User: The target is a lipoprotein with this sequence: MFKTSRGRSLALKAFLATALIGISGCASDIMKNYIGQPVESVVLDYGPPTTVVELGPGERAYQWRKISTNVVSGSSSGEVRHTKHGTEYEETETPGYVERQECFYTFYARSSGGRWFITNFRKPKLECE

The starting minibinder is: QIPPFDFDEVSSKEELYEQIKKYAEYAARYGNEKALKMLFQDLSEEQKRYGYEQYEKYKRELQ

Structure prediction before any mutation:
Amino acid sequence: MFKTSRGRSLALKAFLATALIGISGCASDIMKNYIGQPVESVVLDYGPPTTVVELGPGERAYQWRKISTNVVSGSSSGEVRHTKHGTEYEETETPGYVERQECFYTFYARSSGGRWFITNFRKPKLECE
Amino acid sequence: QIPPFDFDEVSSKEELYEQIKKYAEYAARYGNEKALKMLFQDLSEEQKRYGYEQYEKYKRELQ
């Protein structure tokens, strides 16, 4: 009888990559909850849209513009460290700065019965999540 | 029928450019530059240039 050790394990971690692409920011999760709702639901929660654009017959985009201010912290660390070269004191300062980011939050809507219902949204840029 | 407006689900550069082309075709049919501007808002300058070229191309073809 031939004995062939053939348990080639083809199992592979293919789904690890899937998990990585599933990482979503908080804004996308919030926007997703409005799918199927009338546009008024967004207006009640966030105020009137900044821009409304007719995309075609019975199709609109409703967009909110928000200016986000990102404070990128400076780091200043005067630490004494024990390294393989002995005890060294090193001052490293990185000045902080303020970054302004323009963020757009866009819902797509379709007309039904004289009302506008959200059918989808555009995922905002990562830095706007 | 408006093509999907979700650039984030494309998995390749070719697929992205096909979606840009579809938006350009749609906008050209309705002569709607305002829609183009919004739809292309987050694209790179290279991607926008391609999209506007396609828009102008389709406008000429519809004449």

Every structure and binding outcome here comes from a predictive model, not from measurement.

Does the binder mutant p.Asp8Gly, p.Leu39Gln, p.Gln41Arg improve binding?

Expert: No, predicted binding declines sharply, with no reliable pose. Originally, loop residue Asp8 touches target Lys123, Leu39 in helix 2 makes a backbone hydrogen bond to target Arg122, and loop residue Gln41 meets target Gln63 and Phe104. No single replacement can be blamed.

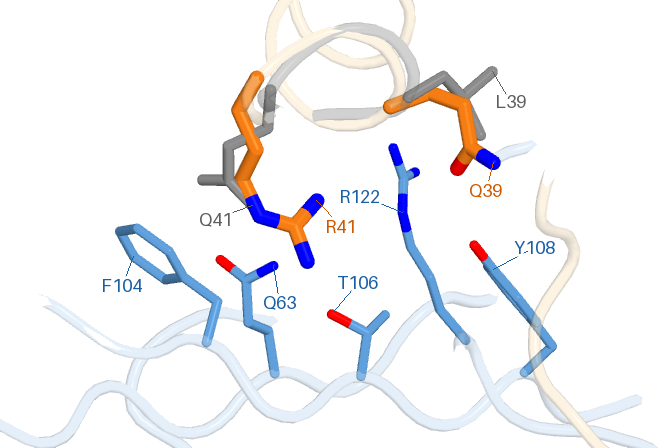
p.Leu39Gln and p.Gln41Arg near target Gln63, Phe104 and Arg122, with old side chains gray, new ones orange and target residues blue. Each close-up shows one of several predicted models, with close polar atoms joined by dashes; the text follows the consensus of the predictions, so the two can differ.

User: Is p.Phe7Met with p.Asn32Phe deleterious?

Expert: Yes, severely; the model cannot place the binder confidently. In the incumbent's loops, Phe7 rests against target Arg122 and Asn32 hydrogen-bonds to target Glu54's backbone, which a phenylalanine side chain cannot do.

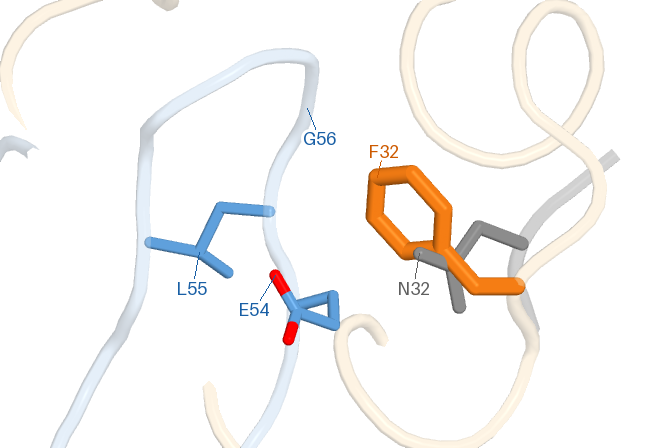
p.Asn32Phe near target Glu54, Leu55 and Gly56.

User: Suppose someone swapped in p.Tyr26Phe, p.Gln41Glu and p.Asp42Asn. An upgrade?

Expert: No, a predicted wash, in a different pose. Tyr26 in helix 1 hydrogen-bonds to the backbone of target Leu55 and Gly56; Phe26, lacking the hydroxyl, lies instead against target Val43, Pro48, Pro49 and Tyr62. Binder positions 41 and 42 lose their contacts. The incumbent stays.

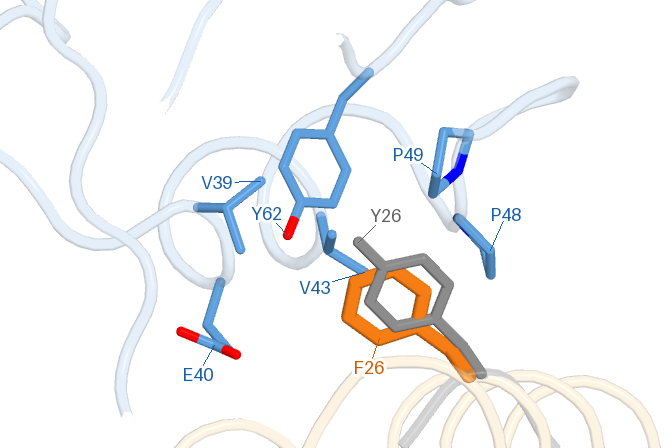
p.Tyr26Phe near target Val43, Pro48, Pro49 and Tyr62.

User: Does p.Asp8Tyr, p.Leu39Glu, p.Gln41Glu improve on the incumbent?

Expert: No, computed binding falls steeply, leaving no dependable pose. The incumbent's residues here reach target Lys123, Arg122, Gln63 and Phe104. Burying new negative charges may be costly despite the basic residues nearby.

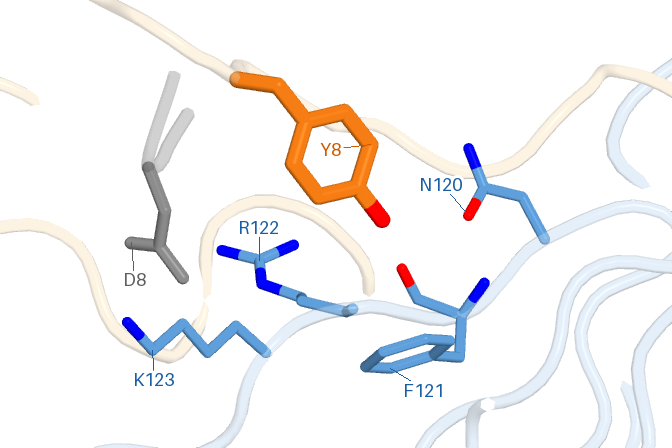
p.Asp8Tyr near target Arg122 and Lys123.

User: Is p.Phe5Leu with p.Asp42Met deleterious?

Expert: Yes, predicted binding drops and the pose is uncertain. Loop residue Phe5 packs against target Leu55 and Tyr108, which leucine may cover less well. Methionine also removes the charge that Asp42 holds beside target Lys125.

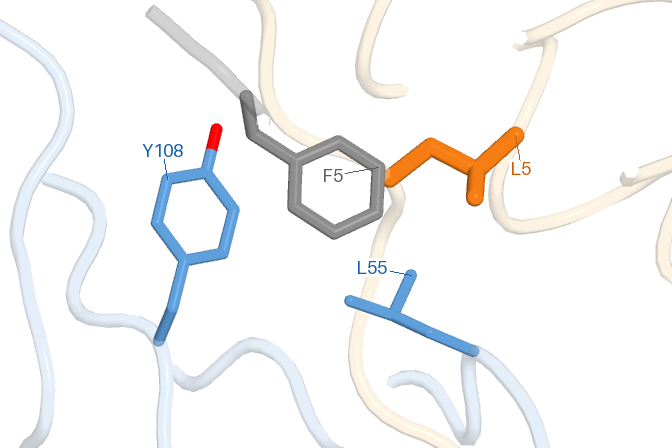
p.Phe5Leu near target Leu55 and Tyr108.

User: Would p.Ile2Leu, p.Lys34His and p.Ala35Val be an upgrade?

Expert: No, a predicted downgrade, without a settled pose. Loop residue Ile2 touches target Leu55 and Glu59, while Lys34 and Ala35 in helix 2 graze target Val53. These contacts do not reveal the cause.

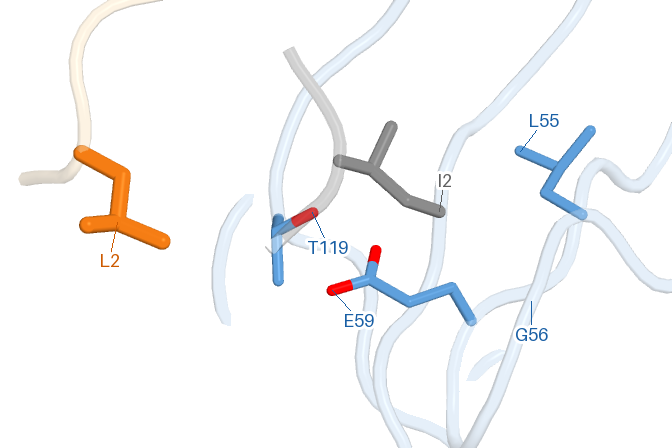
p.Ile2Leu near target Leu55 and Glu59.

User: Does p.Tyr23Asp with p.Ala27Leu improve binding?

Expert: Yes, predicted binding improves, making this the incumbent. Neither helix 1 position had a steady contact. Asp23 still has none, but the longer Leu27 brushes target Leu55. Binder Ala35 now packs against target Val53 and Phe5 gains a backbone hydrogen bond to target Arg122, while Asn32 loses its bond. Better hydrophobic fit is plausible, though neither replacement is isolated.

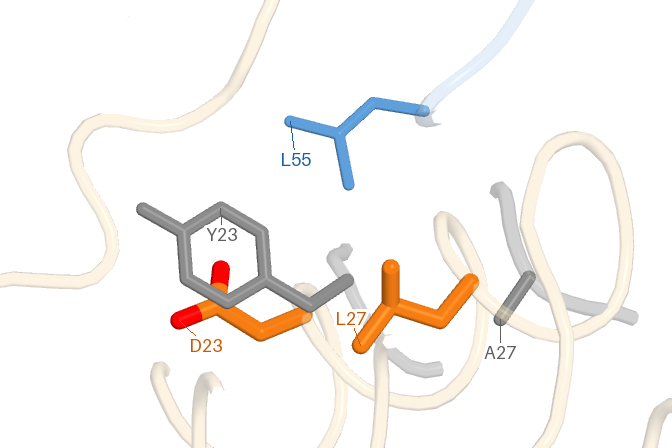
p.Ala27Leu and p.Tyr23Asp, with target Leu55.

User: Is p.Phe5Asp, p.Phe7Glu, p.Met38His deleterious?

Expert: Yes, strongly, and no pose is confidently predicted. Binder Phe5 lies against target Tyr108, and Met38 in helix 2 covers target Thr51, Val53 and Gln63. Polar replacements probably suit this packing poorly.

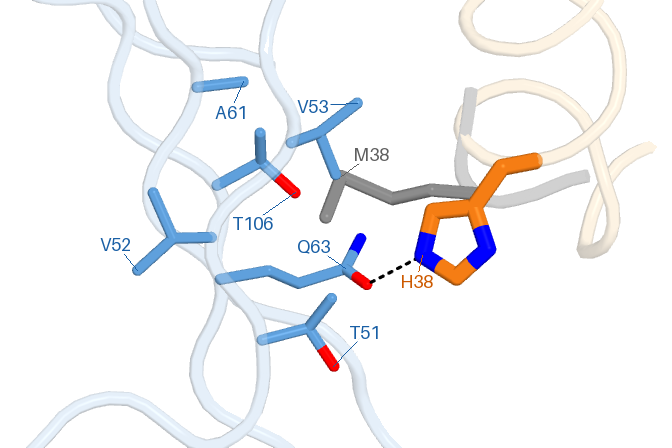
p.Met38His near target Thr51, Val53 and Gln63.

User: Suppose p.Asp6Asn and p.Leu39Ile go in. An upgrade?

Expert: No, a large predicted downgrade, with no trustworthy pose. Loop residue Asp6 has no steady contact, while Leu39 meets target Tyr108 and Arg122. The contacts do not explain why such conservative replacements cost so much.

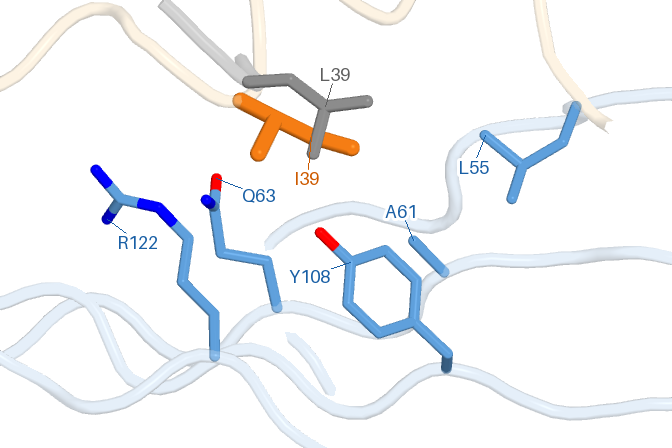
p.Leu39Ile near target Leu55, Tyr108 and Arg122.

User: Does p.Tyr26Ser, p.Met38Arg, p.Leu39Arg improve binding?

Expert: No, modelled binding is on a par, and the incumbent stays. The pose differs: Ser26 and Arg39 touch target Pro48 instead of Leu55 and Tyr108, and Arg38 has no steady partner. The tie therefore does not show that the original site accepts arginines.

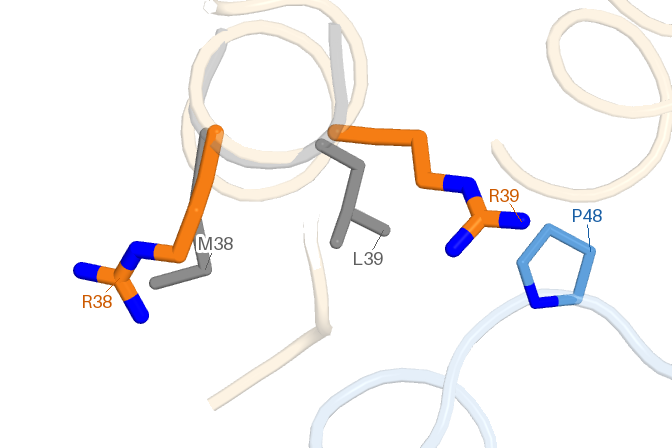
p.Met38Arg and p.Leu39Arg, with target Pro48.

User: Is p.Ile2Leu, p.Phe5Ile, p.Leu39Val deleterious?

Expert: Yes, heavily, and the predicted pose is unreliable. Binder Ile2 touches target Glu59, while Phe5 and Leu39 both pack against target Tyr108. Shrinking both may leave that ring poorly covered.

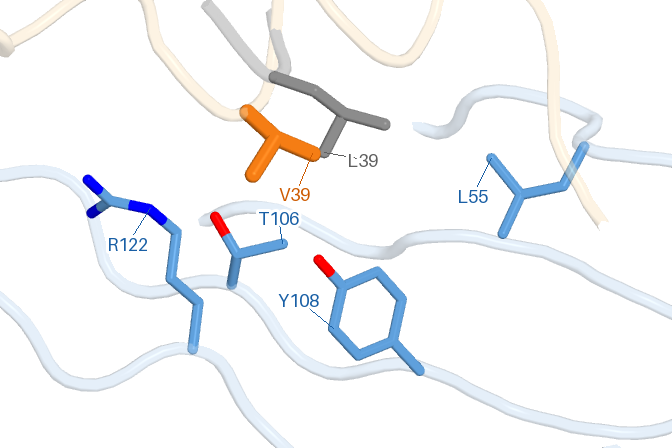
p.Leu39Val near target Leu55, Tyr108 and Arg122.

User: Would p.Ala35Ile with p.Gln41Leu be an upgrade?

Expert: No, a steep computed downgrade, with no clear pose. Binder Ala35 already meets target Val53, so isoleucine may crowd it. Leucine also cannot make Gln41's hydrogen bond to target Gln63.

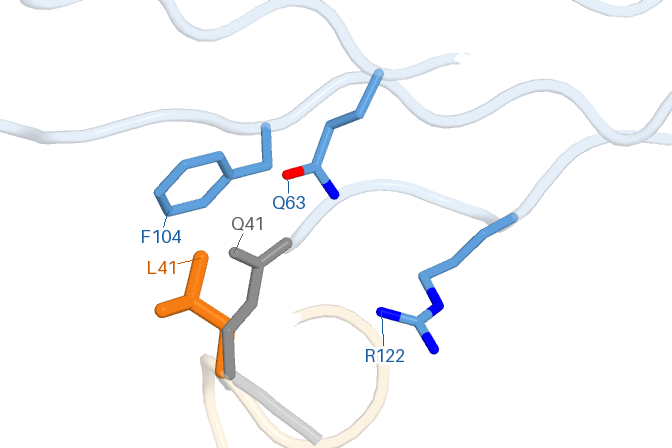
p.Gln41Leu near target Gln63 and Phe104.

User: Does p.Phe5Leu with p.Phe40Trp improve binding?

Expert: No, predicted binding declines and the pose shifts. Leu5 loses Phe5's contacts with target Tyr108 and Arg122. In helix 2, Phe40 has no steady contact, and Trp40 only skims target Arg122. Binder Gln19 and Asp23 reach Tyr108, apparently without compensating.

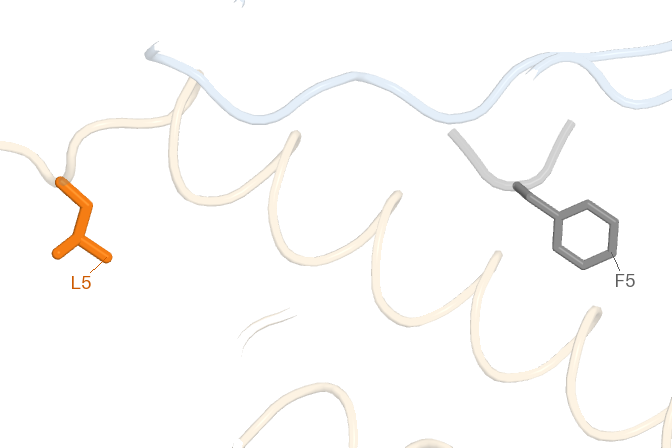
p.Phe5Leu, with no target residue close enough to draw.

User: Is p.Asp6Ser with p.Asn32Lys deleterious?

Expert: Yes, in the prediction. Ser6 newly grazes target Arg122, and Lys32 packs against target Glu54 and Leu55, where Asn32 only brushed Glu54. Binder Tyr26 loses its hydrogen bond to Leu55's backbone, but other bonds form, so the cause is unclear.

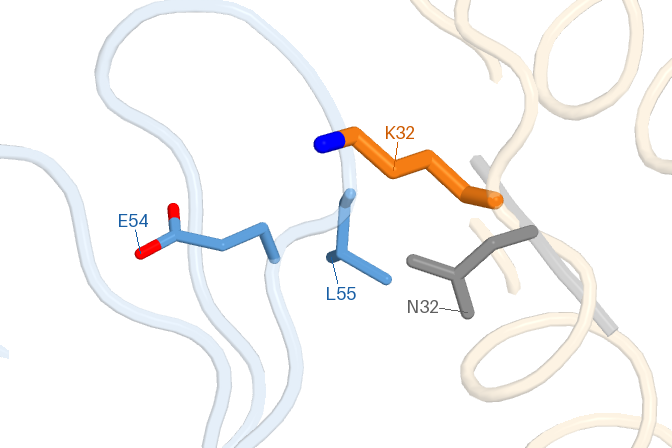
p.Asn32Lys near target Glu54 and Leu55.

User: Suppose someone swapped in p.Asp6Asn, p.Asp8Asn and p.Gln41Ala. An upgrade?

Expert: Yes, a predicted upgrade and the new incumbent. Neither aspartate had a steady contact. Asn6 now brushes target Arg122 and Lys123, while Asn8 hydrogen-bonds to Lys123's backbone and touches target Pro124 and Lys125. Its amide, able to donate as well as accept bonds, may suit that loop. Ala41 keeps target Phe104 but gives up the bond to Gln63, which evidently is dispensable.

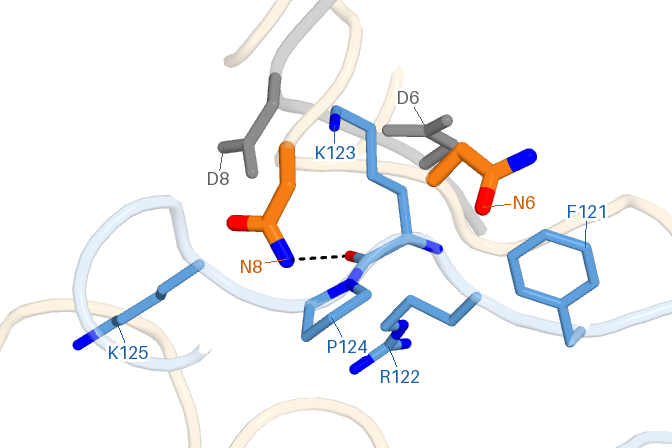
p.Asp8Asn and p.Asp6Asn near target Arg122, Lys123, Pro124 and Lys125.

User: Does p.Ile2Met, p.Leu39Pro, p.Ala41Pro improve binding?

Expert: No, predicted binding declines sharply, with no credible pose. Binder Ile2 touches target Leu55 and Glu59, Leu39's backbone bonds to target Arg122, and Ala41 meets target Phe104. Prolines may distort the end of helix 2, displacing the latter two contacts.

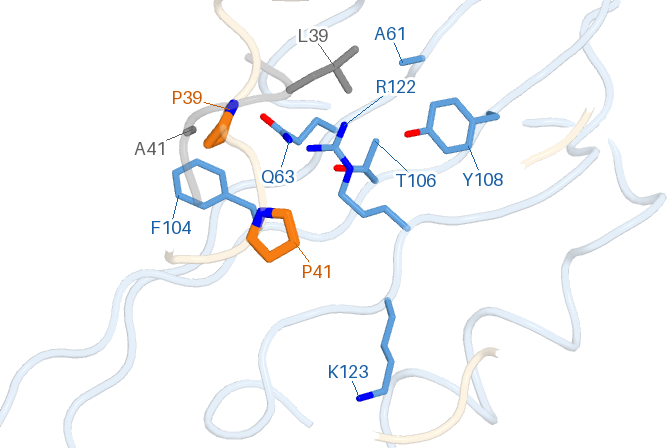
p.Leu39Pro and p.Ala41Pro near target Phe104, Tyr108 and Arg122.

User: Is p.Ser11Lys, p.Met38Val, p.Leu39Ile deleterious?

Expert: No, it is highly advantageous in the model and becomes the incumbent. Loop position 11 has no steady contact before or after. Val38 retains Met38's contacts with target Thr51, Val53 and Gln63, losing Ala61. Ile39 keeps the backbone bond to target Arg122 and adds packing against Leu55 and Tyr108. These branched side chains may fit the target's strands well together. Since p.Leu39Ile and p.Asp6Asn, both now present, fared badly as a pair earlier, context seems to matter.

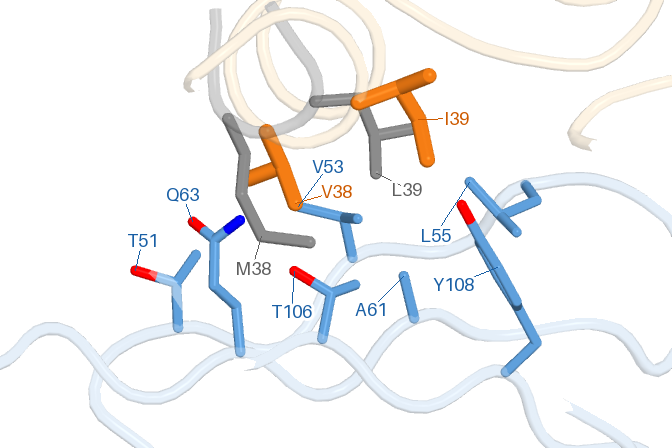
p.Met38Val and p.Leu39Ile near target Thr51, Val53, Leu55, Gln63 and Tyr108.

User: Which design is best overall?

Expert: That last mutant, predicted to bind far better than the start, with a confident interface: QIPPFNFNEVKSKEELYEQIKKDAEYLARYGNEKALKVIFADLSEEQKRYGYEQYEKYKRELQ

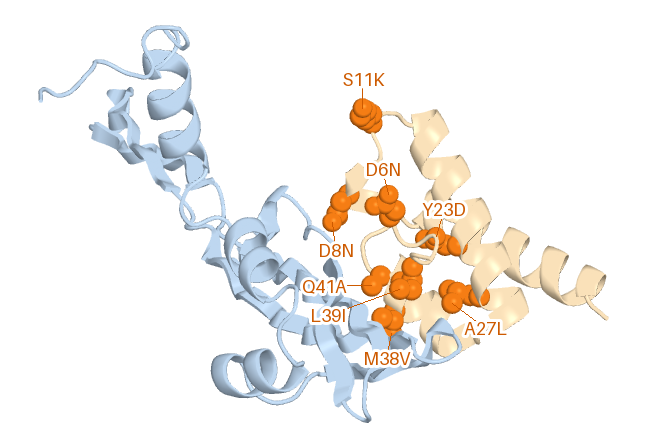
The final complex, target pale blue and binder pale orange, with side chains that differ from the start as orange spheres.

User: What does this target want from a binder?

Expert: The predictions favor hydrophobic cover for its strands: binder Phe5 and Ile39 on target Leu55 and Tyr108, Leu27 on Leu55, and Val38 on Thr51, Val53 and Gln63. Small alanines at binder positions 35 and 41 suit target Val53 and Phe104.

Around that core, they favor binder Asn8 bonding to the backbone of target Phe121 and Lys123, and Tyr26 bonding to target Glu59. Binder Phe7, Tyr30 and Asp42 rest against target Arg122, Pro57 and Lys125, respectively, and the backbones of Val38 and Ile39 bond to target Gln63 and Arg122.

They disfavor replacing Phe5, enlarging Ala35, prolines near the end of helix 2, and polar side chains at 38 or 39, which accompany a lost or different pose. Every mutant combines replacements, so each single-position preference remains an inference.